# Side-chain swaps in a minibinder against a DUF234 protein

The target is a DUF234 domain-containing protein from a hydrothermal vent metagenome.

Target sequence: MEFFYNSLADKPTLGGINYDFIDKNVTRRKDKVEDEYDILLVNGKDIAIIETKYKAHTADIEKLINKKYENFKKLYPEYKDYNHHLGLASFNINEDVKELASQNKVMLLQRKGDIIETIMP

Starting minibinder sequence: MKIIRFDLEGVPDPESDKKEAIAMAKVFFLFLARARESEEDEITFDFRDLSEEEKEEVERILS

Backbone model:
Amino acid sequence: MEFFYNSLADKPTLGGINYDFIDKNVTRRKDKVEDEYDILLVNGKDIAIIETKYKAHTADIEKLINKKYENFKKLYPEYKDYNHHLGLASFNINEDVKELASQNKVMLLQRKGDIIETIMP
Amino acid sequence: MKIIRFDLEGVPDPESDKKEAIAMAKVFFLFLARARESEEDEITFDFRDLSEEEKEEVERILS
Repeated sequence: MEFFYNSLADKPTLGGINYDFIDKNVTRRKDKVEDEYDILLVNGKDIAIIETKYKAHTADIEKLINKKYENFKKLYPEYKDYNHHLGLASFNINEDVKELASQNKVMLLQRKGDIIETIMP
Repeated sequence: MKIIRFDLEGVPDPESDKKEAIAMAKVFFLFLARARESEEDEITFDFRDLSEEEKEEVERILS
């Protein structure tokens, strides 16, 4: 079992939030299913599955919802009862990607100068 | 739909694009509960308005 998730459970954090970080290219294999995740972040009963791209394309949204999230549910049954947040972090997000993300409840995270902007559908 | 903006004016930039993506995810979770409780469609959190403890945490996350 992953010790990182339990090591932060009792520590106070900003806003009362406890979390773990998992760096890019987290790979997990279970029952002949294997996938790779850029960022998995756990806090309380929330887990974020966030993929990163320099420039976002609609195919990135489709891959996140149809492949990576379906595999995540198989690979991480321990988070079955958590609130799942799908996200795409990118420096360049066009309107077609924003529309598709909104339709599929994928949040978008973008840095614009000194502002981090998150769109939560 | 909600739009959440976190203004980092006065905070040094992260050293790499990888640290940037991780920082964006951490900032999201730091303010997720506040965003969920708000009824406003657009919310801005300003670094300059944070308590000293909160500022130190953000700076550590972004370093």

All structures and binding outcomes here are computer predictions, not measurements.

## 1. Leucine in place of Ala35

With leucine in place of Ala35 in the binder's first helix, predicted binding trails that of the starting design, which remains the incumbent. Alanine only grazes target Met120. Leucine may be too bulky here, but the mutant cannot be placed reliably on the target, so crowding is only an inference.

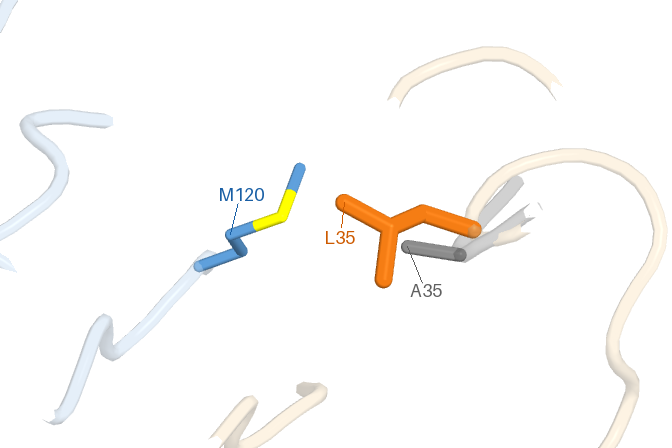
Leucine (orange) in place of binder Ala35 (gray), with target Met120 (blue). Throughout, dashed lines are the polar contacts of just the one model drawn; the text goes by what most predictions agree on, which may be fewer bonds.

## 2. Glutamine in place of Ile4, alanine in place of Leu30

In this mutant, the modelled interaction is greatly weakened. In the binder's first strand, Ile4 pairs its backbone with target Thr118 and rests against target Met120, while Leu30 in the first helix meets target Leu14. Both swaps reduce nonpolar surface, and without a dependable pose either could be responsible.

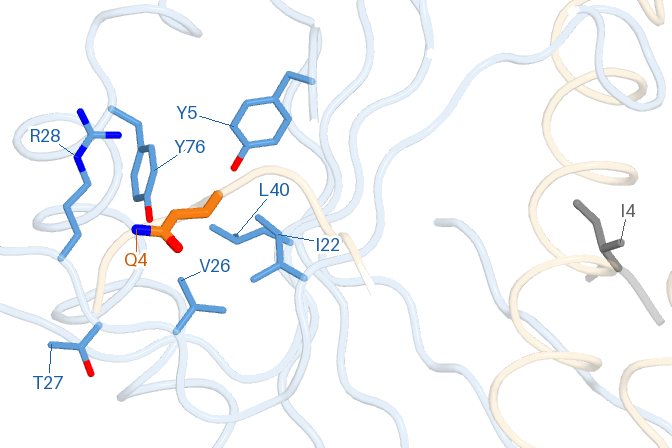
Glutamine in place of binder Ile4, overlaid on the earlier pose, with target residues including Ile22, Val26 and Leu40.

## 3. Isoleucine in place of Met1, tyrosine in place of Glu54

Set against the incumbent, this mutant is far inferior in predicted binding. The binder's terminal Met1 lies against target Ile119 and Pro121, and Glu54 in its second helix touches target Leu14. Branching or aromatic bulk might disturb these contacts, but the mutant's position is too uncertain to tell.

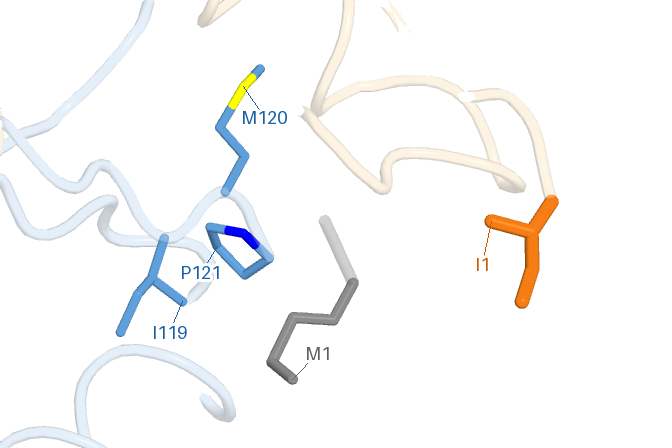
Isoleucine in place of binder Met1, overlaid on the earlier pose, with target Ile119, Met120 and Pro121.

## 4. Leucine in place of Ile22

Grafting this swap onto the incumbent leaves its predicted grip about the same, and it is not kept. Either isomer reaches from the binder's first helix to target Phe21 and Ile39, suggesting tolerance of both shapes. New contacts elsewhere with target Tyr19 and Leu14 bring no evident gain.

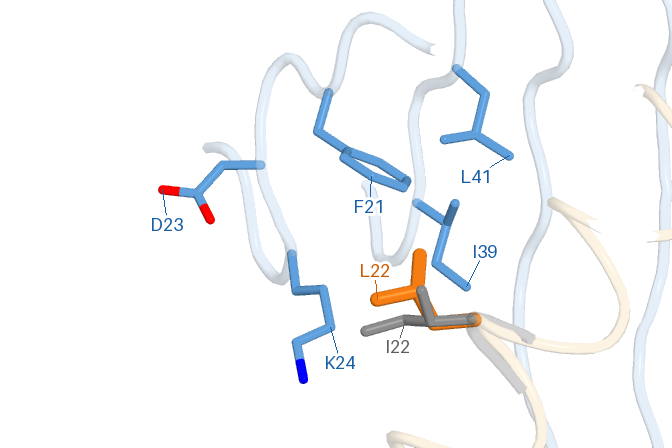
Leucine in place of binder Ile22, with target Phe21, Asp23, Lys24, Ile39 and Leu41.

## 5. Proline in place of Met1, arginine in place of Glu57

Predicted binding by this mutant surpasses that of the incumbent, and both swaps are carried forward. Proline only brushes target Ile119 to Pro121, where methionine sat closely. In the binder's second helix, arginine meets target Ile17, giving up glutamate's contact with target Leu14 and hydrogen bond to target Tyr19. These contacts do not explain the gain, and neither swap can be credited alone.

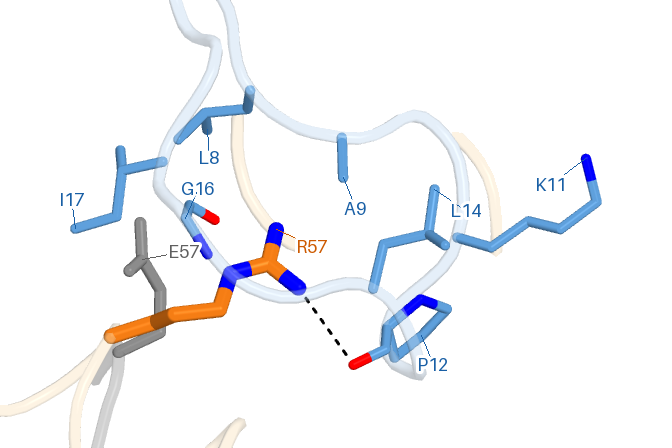
Arginine in place of binder Glu57, with target residues including Leu14 and Ile17.

## 6. Methionine in place of Phe28

The computed interaction is preserved in this mutant, and the incumbent stays. From the binder's first helix, Phe28 covers target Met107, Leu109, Thr118 and Met120. Methionine reaches all but Met120, so a flexible nonpolar chain seems an adequate substitute for the ring.

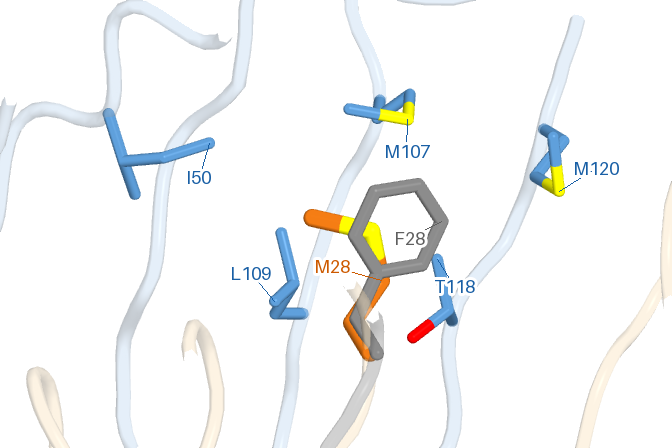
Methionine in place of binder Phe28, with target Ile50, Met107, Leu109, Thr118 and Met120.

## 7. Tyrosine in place of Phe29

Compared with the incumbent, this mutant is indistinguishable in predicted binding and is not adopted. Either ring in the binder's first helix lies against target Leu41, Asn43 and Ala48, with tyrosine exchanging target Tyr19 for Phe21 and Val42. The added hydroxyl appears to be accommodated without benefit.

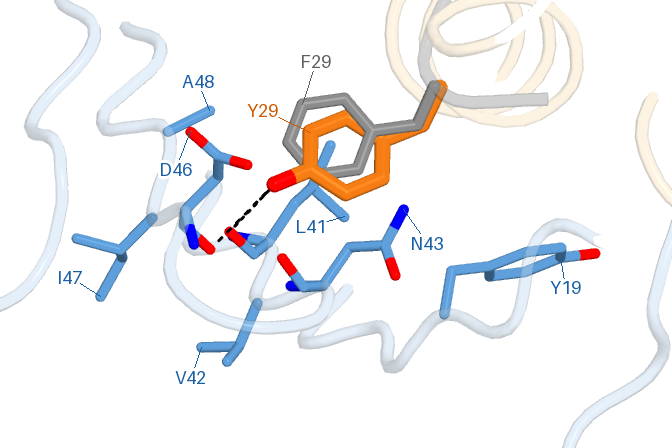
Tyrosine in place of binder Phe29, with target residues including Tyr19, Leu41, Asn43 and Ala48.

## 8. Leucine in place of Asp17, tryptophan in place of Phe29

Adding these first-helix swaps to the incumbent loosens its predicted grip. Binder Asp17 touches target Phe91, and binder Phe29 occupies the patch around target Leu41. Tryptophan may overfill a site that accepts tyrosine, but no trustworthy pose emerges, and leucine could also be responsible.

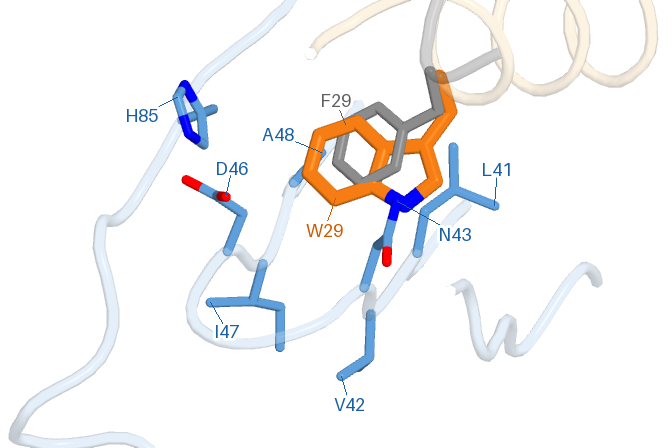
Tryptophan in place of binder Phe29, with target residues including Leu41, Asn43 and Ala48.

## 9. Asparagine in place of Arg5, glutamine in place of Arg60

Modelled binding by this mutant falls behind that of the incumbent. Arg5 on the binder's first strand forms a salt bridge with target Glu117, whereas the shorter, neutral asparagine retains only the contact with target Ile115. The bridge from binder Asp13 to target Arg111 also disappears. Lost charge pairing is a plausible cause, since binder position 60 makes no lasting contact either way.

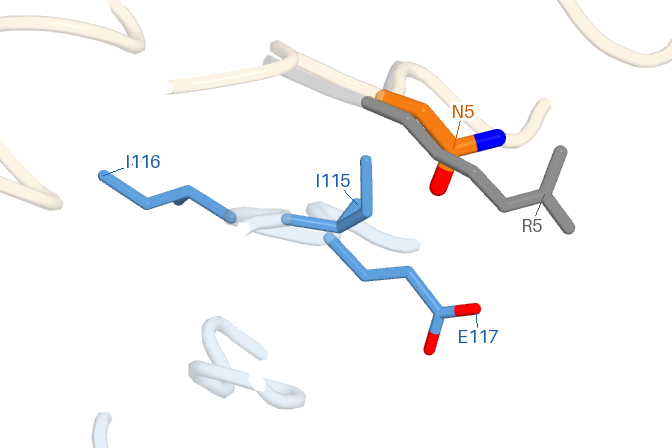
Asparagine in place of binder Arg5, with target Ile115, Ile116 and Glu117.

## 10. Arginine in place of Pro1, glutamine in place of Ile3

In this mutant, the predicted interaction is much weaker. Binder Pro1 only skims the target's C-terminus, while binder Ile3 leans on target Glu117. Isoleucine favors strand structure, so its loss might unsettle the pairing, but the complex is too poorly defined to separate the two swaps.

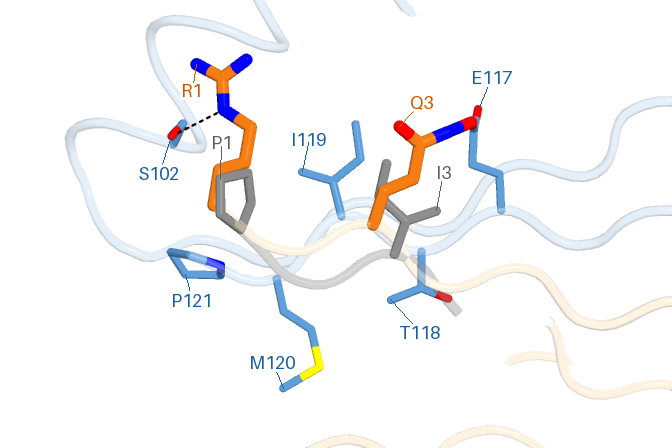
Arginine and glutamine in place of binder Pro1 and Ile3, with target residues including Glu117, Ile119 and Pro121.

## 11. Leucine in place of Glu53

Set against the incumbent, this mutant proves far inferior in computed binding. Glu53 in the binder's second helix has no persistent target partner, and the mutant finds no convincing placement. Direct contacts do not explain the loss.

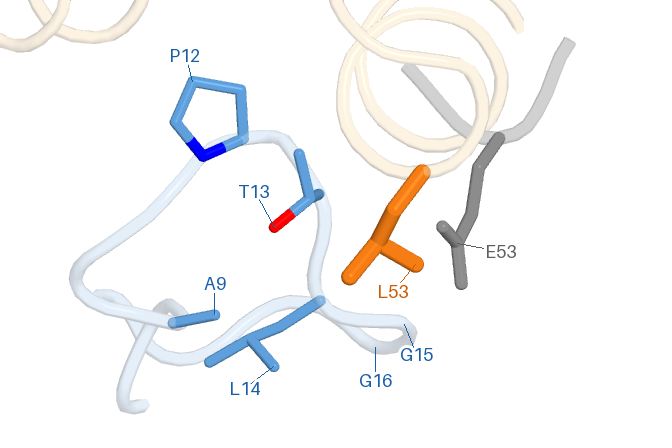
Leucine in place of binder Glu53, overlaid on the earlier pose, with target residues including Pro12, Thr13 and Leu14.

## 12. Lysine in place of Arg5, leucine in place of Lys26

Grafting this pair onto the incumbent loosens its modelled grip. Lysine at binder position 5 keeps the salt bridge to target Glu117. In the first helix, leucine loses both Lys26's bridge to target Asp23 and its contact with target Phe21, and neighboring helix contacts also lapse. This points toward position 26, though neither swap is tested alone.

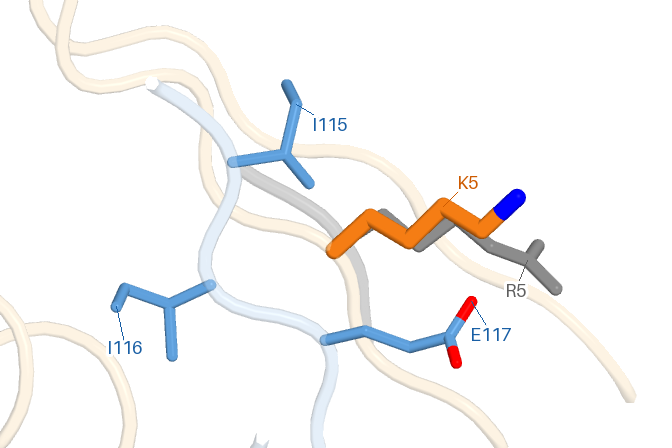
Lysine in place of binder Arg5, with target Ile115, Ile116 and Glu117.

## 13. Methionine in place of Glu20

Predicted binding by this mutant far surpasses that of the incumbent, which it replaces. Glu20 in the binder's first helix lies against target Phe91 and Arg111, forming a salt bridge with the latter. Methionine gives up the bridge, still touches both residues and also reaches target Ile116. The site apparently favors nonpolar packing, perhaps because the bridge does not repay the cost of stripping water from a carboxylate.

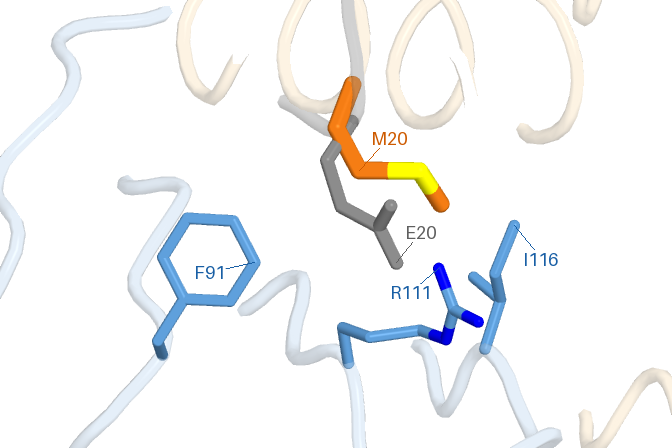
Methionine in place of binder Glu20, with target Phe91, Arg111 and Ile116.

## 14. Proline in place of Asp17, leucine in place of Ala21

The modelled interaction is strengthened in this mutant, which becomes the incumbent. In the binder's first helix, proline keeps the contact with target Phe91 and adds target Tyr54. Where alanine met only target Thr52, leucine also reaches target Tyr54, Ala89, Ser90 and Phe91. The pose shifts, and binder Lys18 gains a salt bridge to target Asp38 and a hydrogen bond to Thr52. Fuller packing probably helps, but the swaps' contributions cannot be separated.

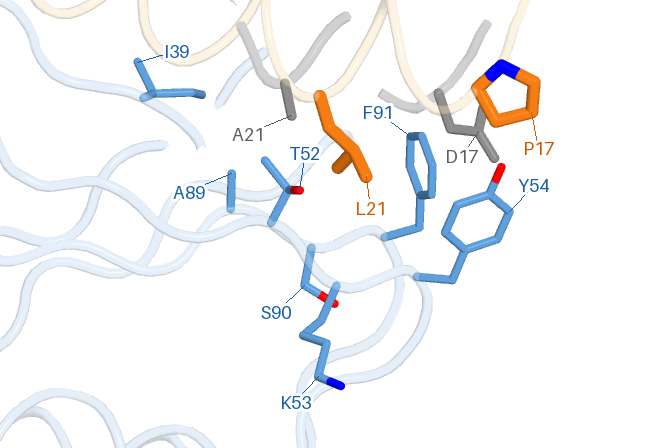
Proline and leucine in place of binder Asp17 and Ala21, with target residues including Thr52, Tyr54 and Phe91.

## 15. Valine in place of Ile4, methionine in place of Asp13

Beside the incumbent, this mutant is indistinguishable in predicted binding, and neither swap is kept. Valine, beta-branched like isoleucine, maintains the strand's hydrogen bond to target Thr118 and contact with target Met120. In the binder's loop, methionine trades a salt bridge with target Arg111 for packing against target Arg111 and Asp114, possibly an even exchange.

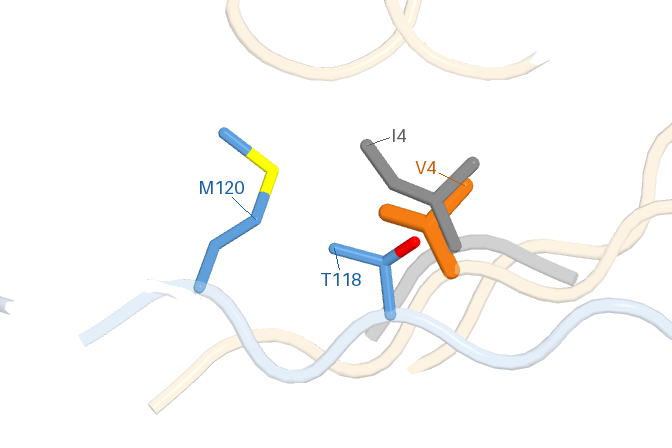
Valine in place of binder Ile4, with target Thr118 and Met120.

## 16. Glutamine in place of Ile3, tyrosine in place of Met24

Introducing these swaps greatly loosens the incumbent's predicted grip. Glutamine stays against target Glu117 and adds a hydrogen bond to it. In the binder's first helix, tyrosine hydrogen-bonds to target Arg111 but loses methionine's contacts with target Leu109 and Gln110, while binder Met20 parts from Arg111. The rigid ring may fit poorly, yet the same glutamine appears in mutant 10 and could contribute to both losses.

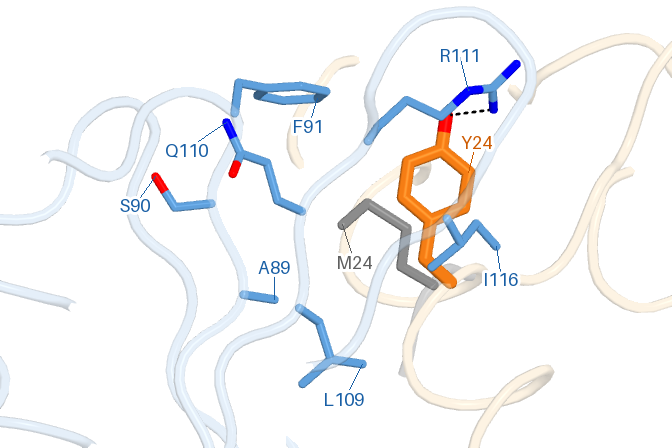
Tyrosine in place of binder Met24, with target residues including Leu109, Gln110, Arg111 and Ile116.

## 17. Glutamate in place of Arg36, threonine in place of Ser51

Computed binding by this mutant resembles that of the incumbent, which stays. Arg36 in the binder's first helix forms a salt bridge with target Asp46, and glutamate puts a like charge there instead. Binder loop position 51 makes no stable contact either way. The tolerated charge reversal suggests that this bridge contributes little.

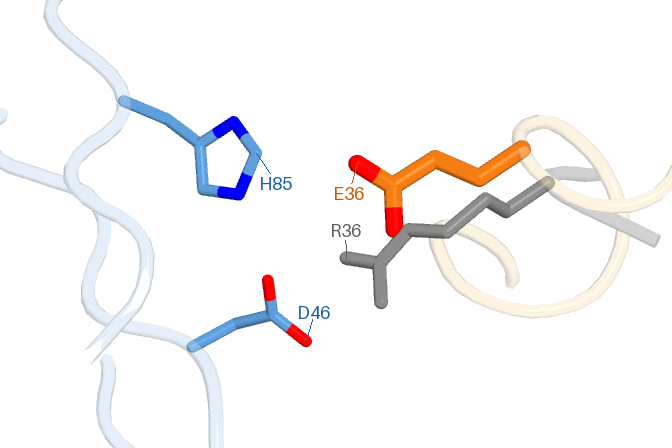
Glutamate in place of binder Arg36, with target Asp46 and His85.

## 18. Serine in place of Glu9

In this mutant, the predicted interaction is preserved, and the swap is not kept. Glu9 in the binder's loop sits against the similarly charged target Asp114, which serine hardly reaches. Any relief of repulsion may be small, or offset by the loss of binder Lys26's bridge to target Asp23.

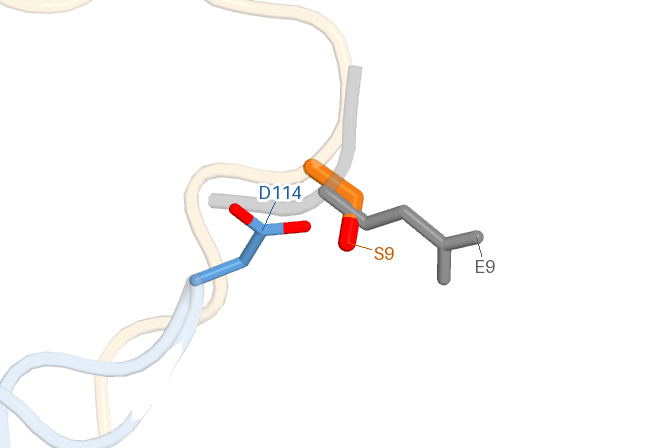
Serine in place of binder Glu9, with target Asp114.

## 19. Phenylalanine in place of Leu8, methionine in place of Pro17

Set against the incumbent, this mutant is far inferior in modelled binding. Just beyond the binder's first strand, Leu8 makes a backbone hydrogen bond with target Asp114 and nestles against target Ile116. Binder Pro17 meets target Tyr54 and Phe91. Larger side chains could disrupt either site, but with no reliable pose the cause remains open.

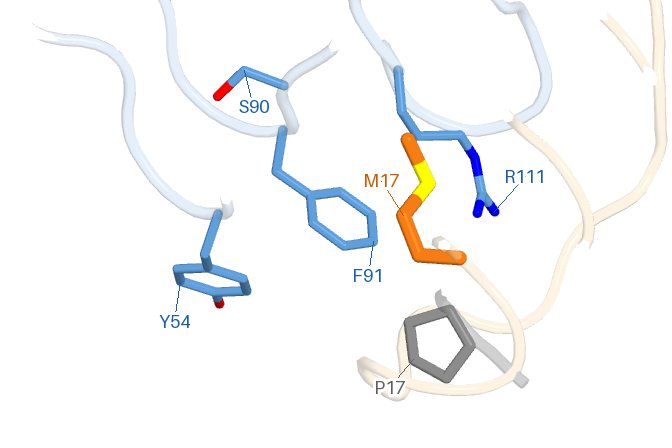
Methionine in place of binder Pro17, with target Tyr54, Ser90, Phe91 and Arg111.

## What the target wants from a binder

The best design overall is mutant 14, carrying Pro1, Pro17, Met20, Leu21 and Arg57. Its interface is confidently modelled, and its predicted binding is far better than that of the starting design.

Final sequence: PKIIRFDLEGVPDPESPKKMLIAMAKVFFLFLARARESEEDEITFDFRDLSEEEKERVERILS

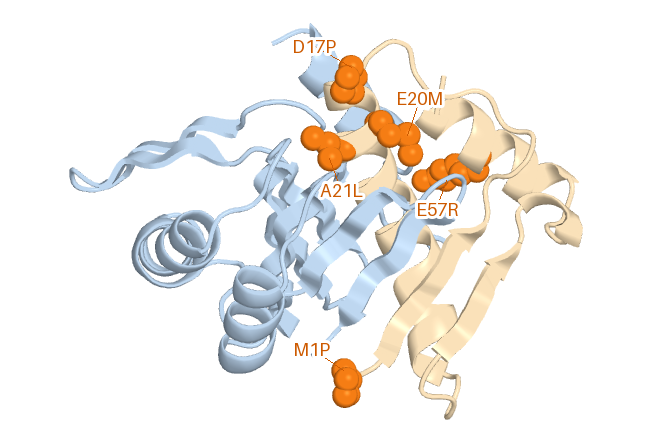
The final complex, with the target pale blue, the binder pale orange and side chains that differ from the start as orange spheres.

The predictions favor a binder that pairs a strand with the target and lays a helix alongside. Binder residues 2, 4, 6 and 8 make backbone hydrogen bonds to target Met120, Thr118, Ile116 and Asp114. The favored designs have isoleucine at 3, isoleucine or valine at 4, leucine at 8, and a positive charge at 5 facing target Glu117.

Along the helix, the predictions favor well-fitted nonpolar side chains. Methionine at binder position 20, against target Phe91, Arg111 and Ile116, is the clearest single gain. Pro17 and Leu21 together extend the packing to target Tyr54. Binder Met24 is worth retaining, as is Lys26 near target Asp23. Binder position 22 accepts isoleucine or leucine, 28 phenylalanine or methionine, and 29 phenylalanine or tyrosine, while the charges at 9, 13 and 36 appear dispensable.

The predictions disfavor leucine at binder positions 35 and 53. Less certainly, because the evidence comes from paired swaps, they disfavor glutamine at 3 or 4, larger aromatic side chains at 8, 24 or 29, and loss of the positive charge at 5 or 26.